Tuning a minibinder against a phage ABA sandwich domain

The starting design is a 73-residue minibinder that lays one strand and one helix against a phage ABA sandwich domain-containing protein from Paenibacillus sambharensis. Every structure here is computed, and every effect on binding is a structure prediction model's assessment of the interface, not a measurement.

The target sequence: MEPGRELDALVAEKVLGWKQCSVEGTAKIAYGKPSDFRDHEPRVRIGDYSTDIAAAWEVVEKMRSNDYLLDIGNGSGAGYAAMFYNPNKTIFLIGPYTETAPDTICKAALLVMIKEDAE

The starting design: MDEDDIDVEVEKDDDTIYVIIEIDDDAEDVDADEIVEVVSKRMKEFAKKYGLPEEVKDLLRFVSSAIKRIRNQ

This is the structural model for those sequences.
């Protein structure tokens, strides 16, 4: 999956706990409801988590609140890989090697949350 | 030596390679070098299977360094 609005919508849903997340229209606008919104409140724009490092930091902080610590590296080929590590579970979940840091951060976080749901 | 305590999955999904490393809850004394050895073996097997030596080589370098930093804290 490429970085972009579909990935951002998955991150909002699976990592941040948002509801009713979707990418709509030919303009590919991503909307969803934060987890504390009520049924009558409208959906709002999903952040650019996979393309903007400042937005991706919200993902990092969410993962930290789940006891997953970030380690991120930049390889000689100018790529990035993120790892989330939970010292209480002795689990290392490493995202793919990608051109940008927000991309790998989002994918690693998704990997953690999807694996936890499967358990 | 104790490969049963360390479970490493390397998967390819479309163009994406990712690694999952799980260590038994009871294996807190597993050495970082042991973890790196198991991970390295699995990732090298994956690289041969898919013909992706450079991408896997860079990722393995990152994983090895990160594991050593975390386990040596």

The binder's second strand extends a sheet of the target, with the backbones of binder V19, I21 and I23 hydrogen-bonded to target I94, F92 and T90. Along that strand, binder T16 meets target P96, while binder Y18, I20 and E22 reach a target helix carrying L111 and K115. The binder's second helix lies across the sheet, where its F62, V63, A66, I67 and I70 cover a largely hydrophobic patch that includes target M83, F92 and I94. Each trial alters the baseline, meaning the best design so far, and is compared with it.

The first trial, V63T, brings no real change in predicted binding, so it is not kept. Binder position 63, on the second helix, rests against target I94 as either valine or threonine, though binder F62 loses its contact with target D71. Threonine has nearly the same branched shape as valine, which may be why its hydroxyl is tolerated.

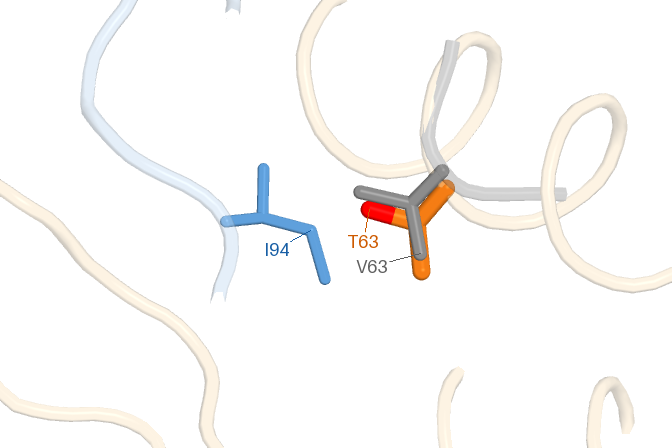
V63T beside target I94, with the old side chain in gray, the new one in orange and the target in blue. These views use one predicted model apiece and draw its polar contacts as dashes; some don't hold up in repeat predictions, and the text doesn't count them.

I17T leaves the binder's predicted hold about as it was, and the baseline stands. Binder I17, on the second strand, only grazes target G95, P96 and Y97, which suggests it has little to lose. The model cannot place the threonine reliably.

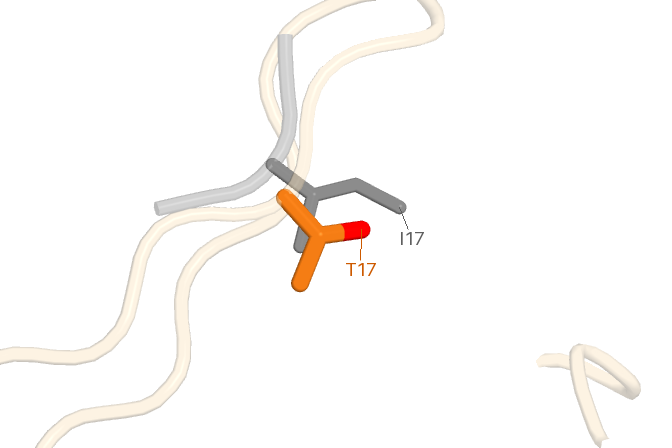
I17T, with no target residue close enough to be drawn.

The binder with V19I/I21F is a weaker predicted hit and is set aside. In the baseline, both positions pair with the target's strand, with the V19 side chain against target I94 and that of I21 against target F92 and I94. Neither replacement is positioned with confidence. Extra bulk may crowd this seam, but the two changes cannot be judged separately.

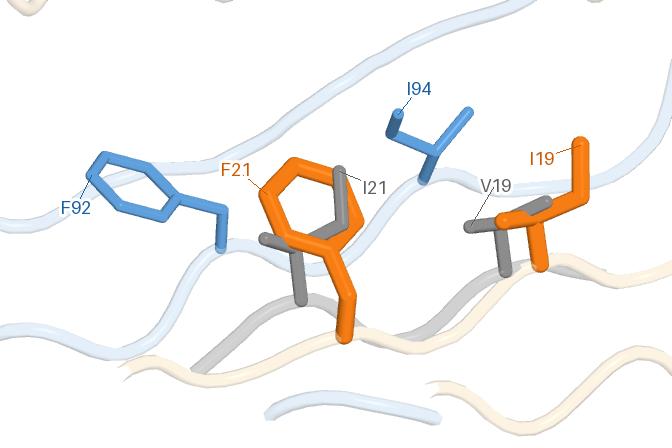
V19I/I21F with target F92 and I94.

For D25E, predicted binding is essentially unchanged, and the aspartate stays. Binder D25 sits in the loop after the second strand and just brushes target K89. Glutamate offers the same charge on a longer arm, yet finds no lasting partner on the target.

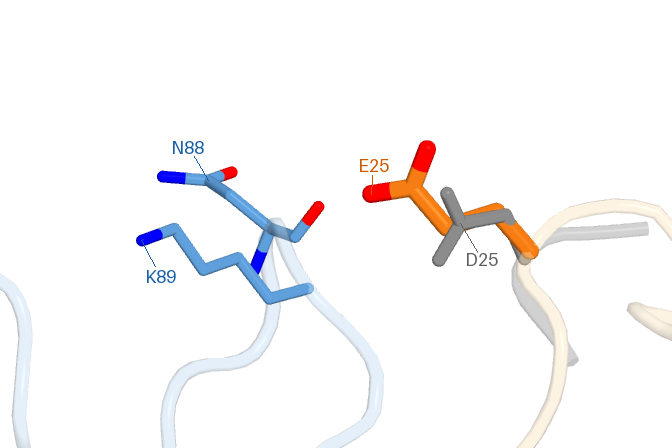
D25E near target N88 and K89.

Y18M/I21Q loosens the predicted hold and is dropped. Binder Y18 had leaned on target L111, and binder I21 on target F92 and I94, but the model is unsure where either new residue lies. A polar glutamine would seem a poor match for those greasy neighbors. Both pairs that replace I21 fare worse, which hints that isoleucine suits the spot, although each includes a second change.

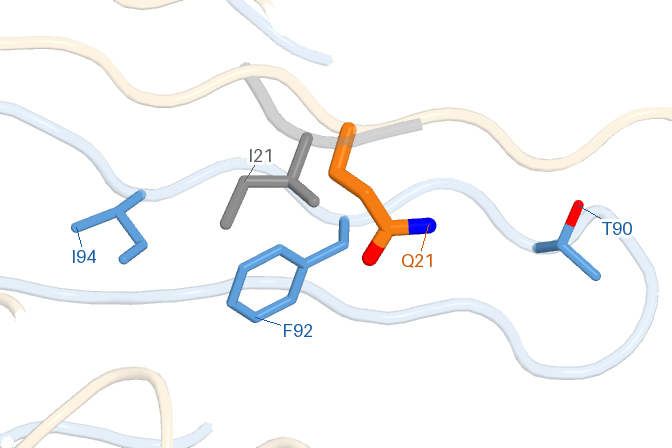
I21Q with target T90, F92 and I94.

The binder with T16E is a far stronger predicted hit and becomes the baseline. At the start of the second strand, threonine touched only target P96. Glutamate keeps that contact and also reaches target K107, lying against it and forming a salt bridge. The new charge pair probably explains the gain, and appears to outweigh any repulsion from the nearby target D103.

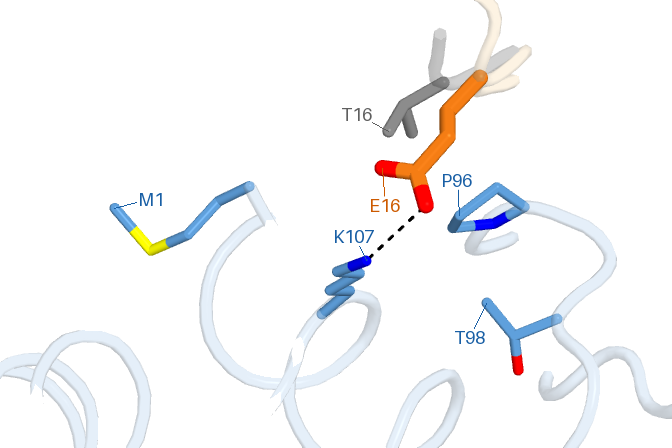
T16E with target M1, P96, T98 and K107.

With F62L, predicted binding decreases, so the phenylalanine stays. From the second helix, its ring spreads over target D71, I72, G73, A81, A82, M83 and I94. Leucine keeps G73 but otherwise shifts to target N74 and Y97. Binder D58 and L59 lose interactions with target Y97, while binder I20 gains one with target K115. Glycine and alanine leave a shallow floor on the target, which a broad, flat ring probably covers better than leucine can.

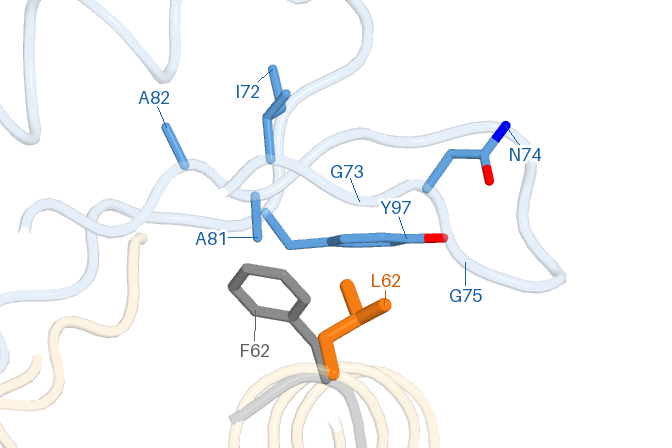
F62L with target I72, G73, N74, G75, A81, A82 and Y97.

E16T/I23V leaves the modelled hold far looser and is rejected. Returning binder position 16 to threonine removes the salt bridge to target K107, leaving only the contact with target P96. At the strand's other end, V23 keeps the backbone hydrogen bond to target T90 and rests against that residue, while binder F62 loses touch with target D71. Given what T16E does alone, the reversal could account for much of the drop. The valine's share is unknown.

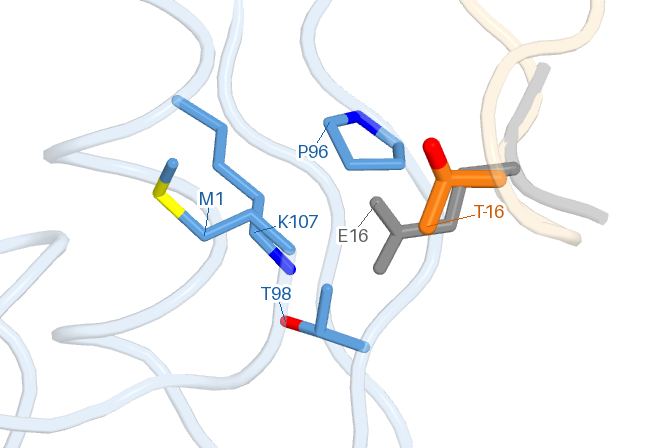
E16T with target M1, P96, T98 and K107.

The binder with I23F is a much weaker predicted hit, and it is not carried forward. Phenylalanine preserves the backbone bond to target T90 and adds side-chain contact with target T90 and F92, so the local contacts do not explain the loss. Along the strand, however, binder I20 parts from target L111, binder E22 from target I91, and binder E16 from the like-charged target D103. The larger ring may be nudging the whole strand out of its seat.

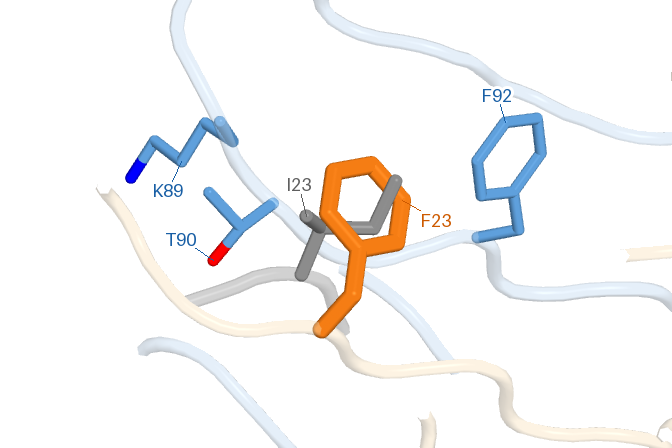
I23F with target K89, T90 and F92.

For I20L/R69K, predicted binding falls sharply, and the baseline stands. Binder I20 had nestled against target L93 and L111, whereas leucine only skims target I91, F92 and K115. On the second helix, lysine at 69 keeps the arginine's salt bridge to target D71. Elsewhere, binder E22 loses its bridge to target K115, binder A66 leaves target M83, and binder E16 moves away from target D103. The contacts cast more suspicion on I20L, since isoleucine's branching suits a strand and fits this spot, but neither change is tested alone.

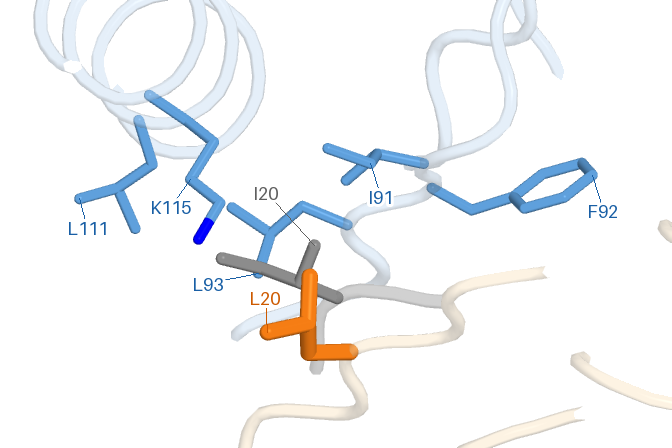
I20L with target I91, F92, L93, L111 and K115.

Y18H loosens the predicted hold and is discarded. In the baseline, binder Y18 lies against target P96 and L111, while the smaller, more polar histidine makes only glancing contact with target I94 and P96. Binder I20 also loses target L111, and binder E22 loses its salt bridge to target K115. Binder E16 moves away from target D103 and hydrogen-bonds to the backbone of target M1, and binder D25 bonds to target T90. These additions apparently do not make up for the poorer fit against the target's helix.

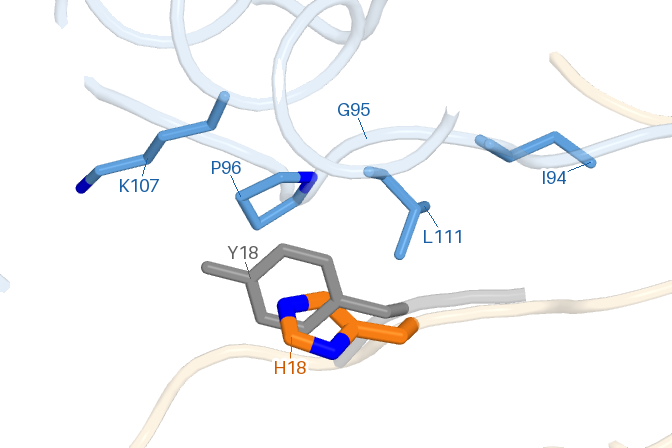
Y18H with target I94, G95, P96, K107 and L111.

The binder with D25P is a stronger predicted hit and takes over as the baseline. In the previous baseline, this loop aspartate has no consistent contact with the target, and proline only grazes target T90, which is too little to explain the gain. Proline restricts the backbone, so it may steady the loop leaving the paired strand in a way that neither aspartate nor glutamate does.

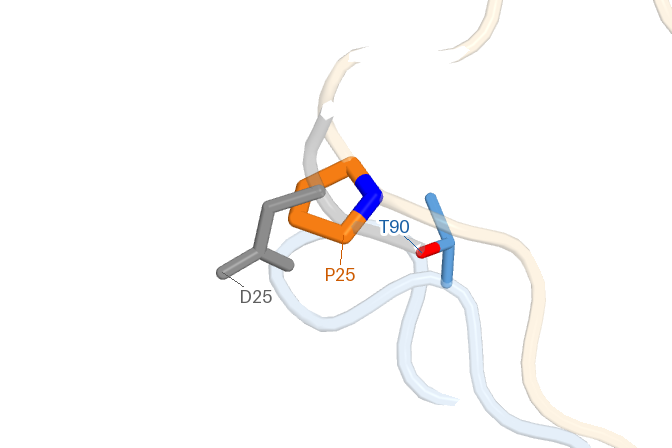
D25P beside target T90.

With E11T/Y50E, predicted binding increases, and both changes are kept. Binder position 11 is on the first strand and position 50 on the first helix, and neither has a stable contact with the target before or after. Threonine generally favors strands and glutamate helices, so an effect on the binder's own fold is possible. The contacts give no explanation, and neither change can take the credit alone.

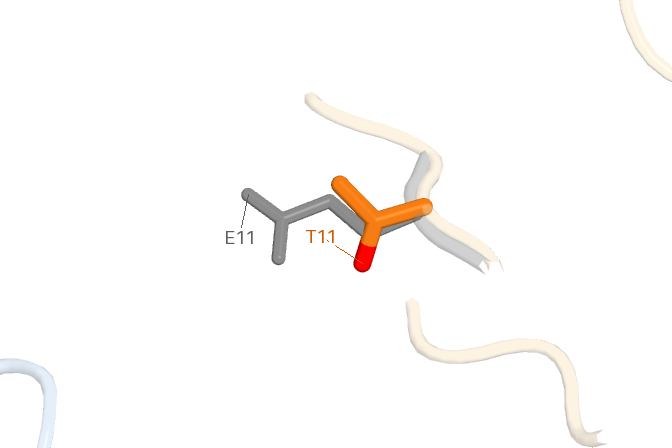
E11T, with no target residue near enough to be drawn.

M1S/D15R tightens the predicted hold, making this the new baseline. Both are binder loop positions without a regular partner on the target in either form, and the only contact difference is that binder D14 loses a hydrogen bond to the backbone of target M1. Arginine does interrupt an acidic run in the binder just before E16, which might ease local repulsion. That is a guess, since the changes arrive together and the contacts do not account for the result.

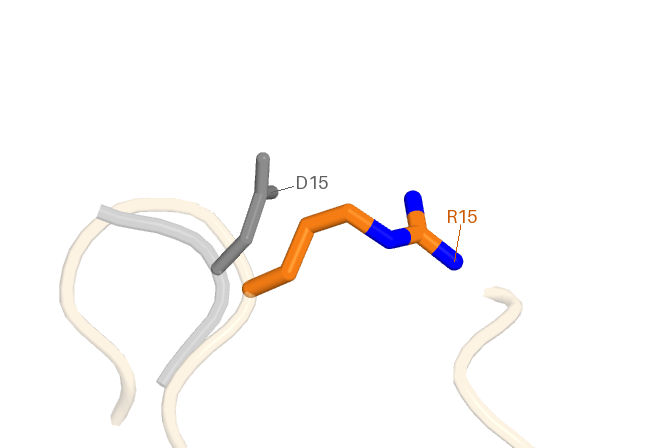
D15R, with no target residue close enough to appear.

The binder with K48E/I67L is a weaker predicted hit and is not kept. Binder position 48, on the first helix, makes no persistent contact with the target with either charge. On the second helix, leucine at 67 meets target F92 just as isoleucine did. Yet binder R61, A66 and R71 lose their contacts with target G75, D71 and F92, respectively. The helix may be sitting a little differently, though either change could be responsible.

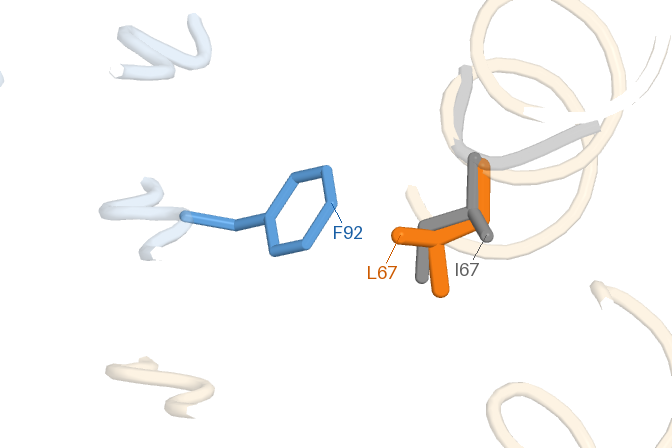
I67L beside target F92.

For D58K/I67L, predicted binding is about the same, so the baseline remains. On the second helix, lysine at 58 stays against target Y97 but gives up the aspartate's hydrogen bond to target S76. Leucine at 67 now touches target M83 as well as F92. Binder L59 gains contact with target I94, and binder A66 loses target D71. Comparing the two I67L trials does not settle the leucine's effect: it could be harmless, with K48E causing the earlier drop, or it could carry a cost that D58K offsets.

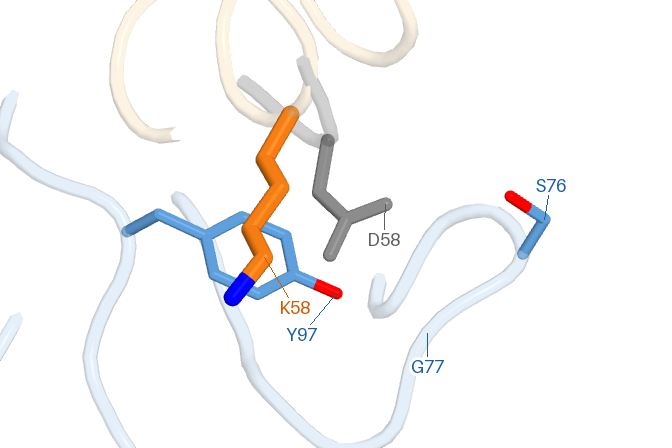
D58K with target S76, G77 and Y97.

The best design overall carries M1S/E11T/D15R/T16E/D25P/Y50E. It is predicted to bind far better than the starting design, and its interface is modelled with confidence.

The final sequence: SDEDDIDVEVTKDDREIYVIIEIDPDAEDVDADEIVEVVSKRMKEFAKKEGLPEEVKDLLRFVSSAIKRIRNQ

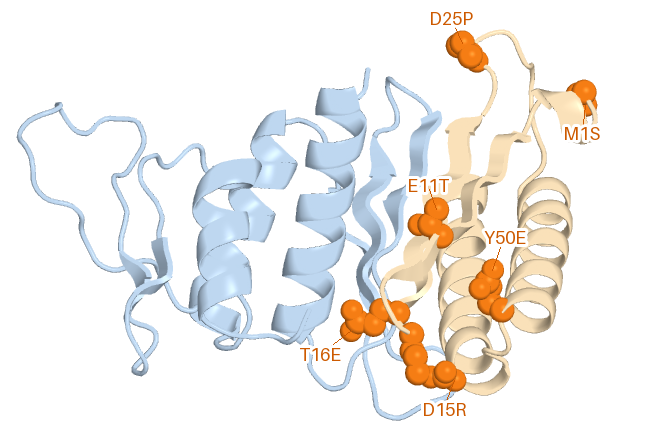
The final complex, with the target in pale blue, the binder in pale orange and the side chains that differ from the start as orange spheres.

For this target, the predictions favor a binder strand that pairs with target T90, F92 and I94 through compact, branched residues, here V19, I21 and I23. The same strand should engage the target's helix. Glutamate at binder position 16, paired with target K107, gives the clearest single gain. Binder Y18 and I20 supply hydrophobic contact around target L111, and binder E22 pairs with target K115.

On the binder's helix, the predictions favor a broad aromatic ring at 62, over target G73, A81 and M83. Small or aliphatic residues at binder positions 63, 66, 67 and 70 cover the neighboring patch, with threonine tolerated at 63, and a positive charge at 69 meets target D71. Proline at binder position 25 also helps in the model, as do the paired changes away from the interface, for less certain reasons.

The changes to avoid, by these predictions, are removing the glutamate at binder position 16, trading Y18 for histidine or F62 for leucine, and putting a bulky ring at 23. Replacing binder V19, I20 or I21 also looks risky, although that evidence comes only from paired changes.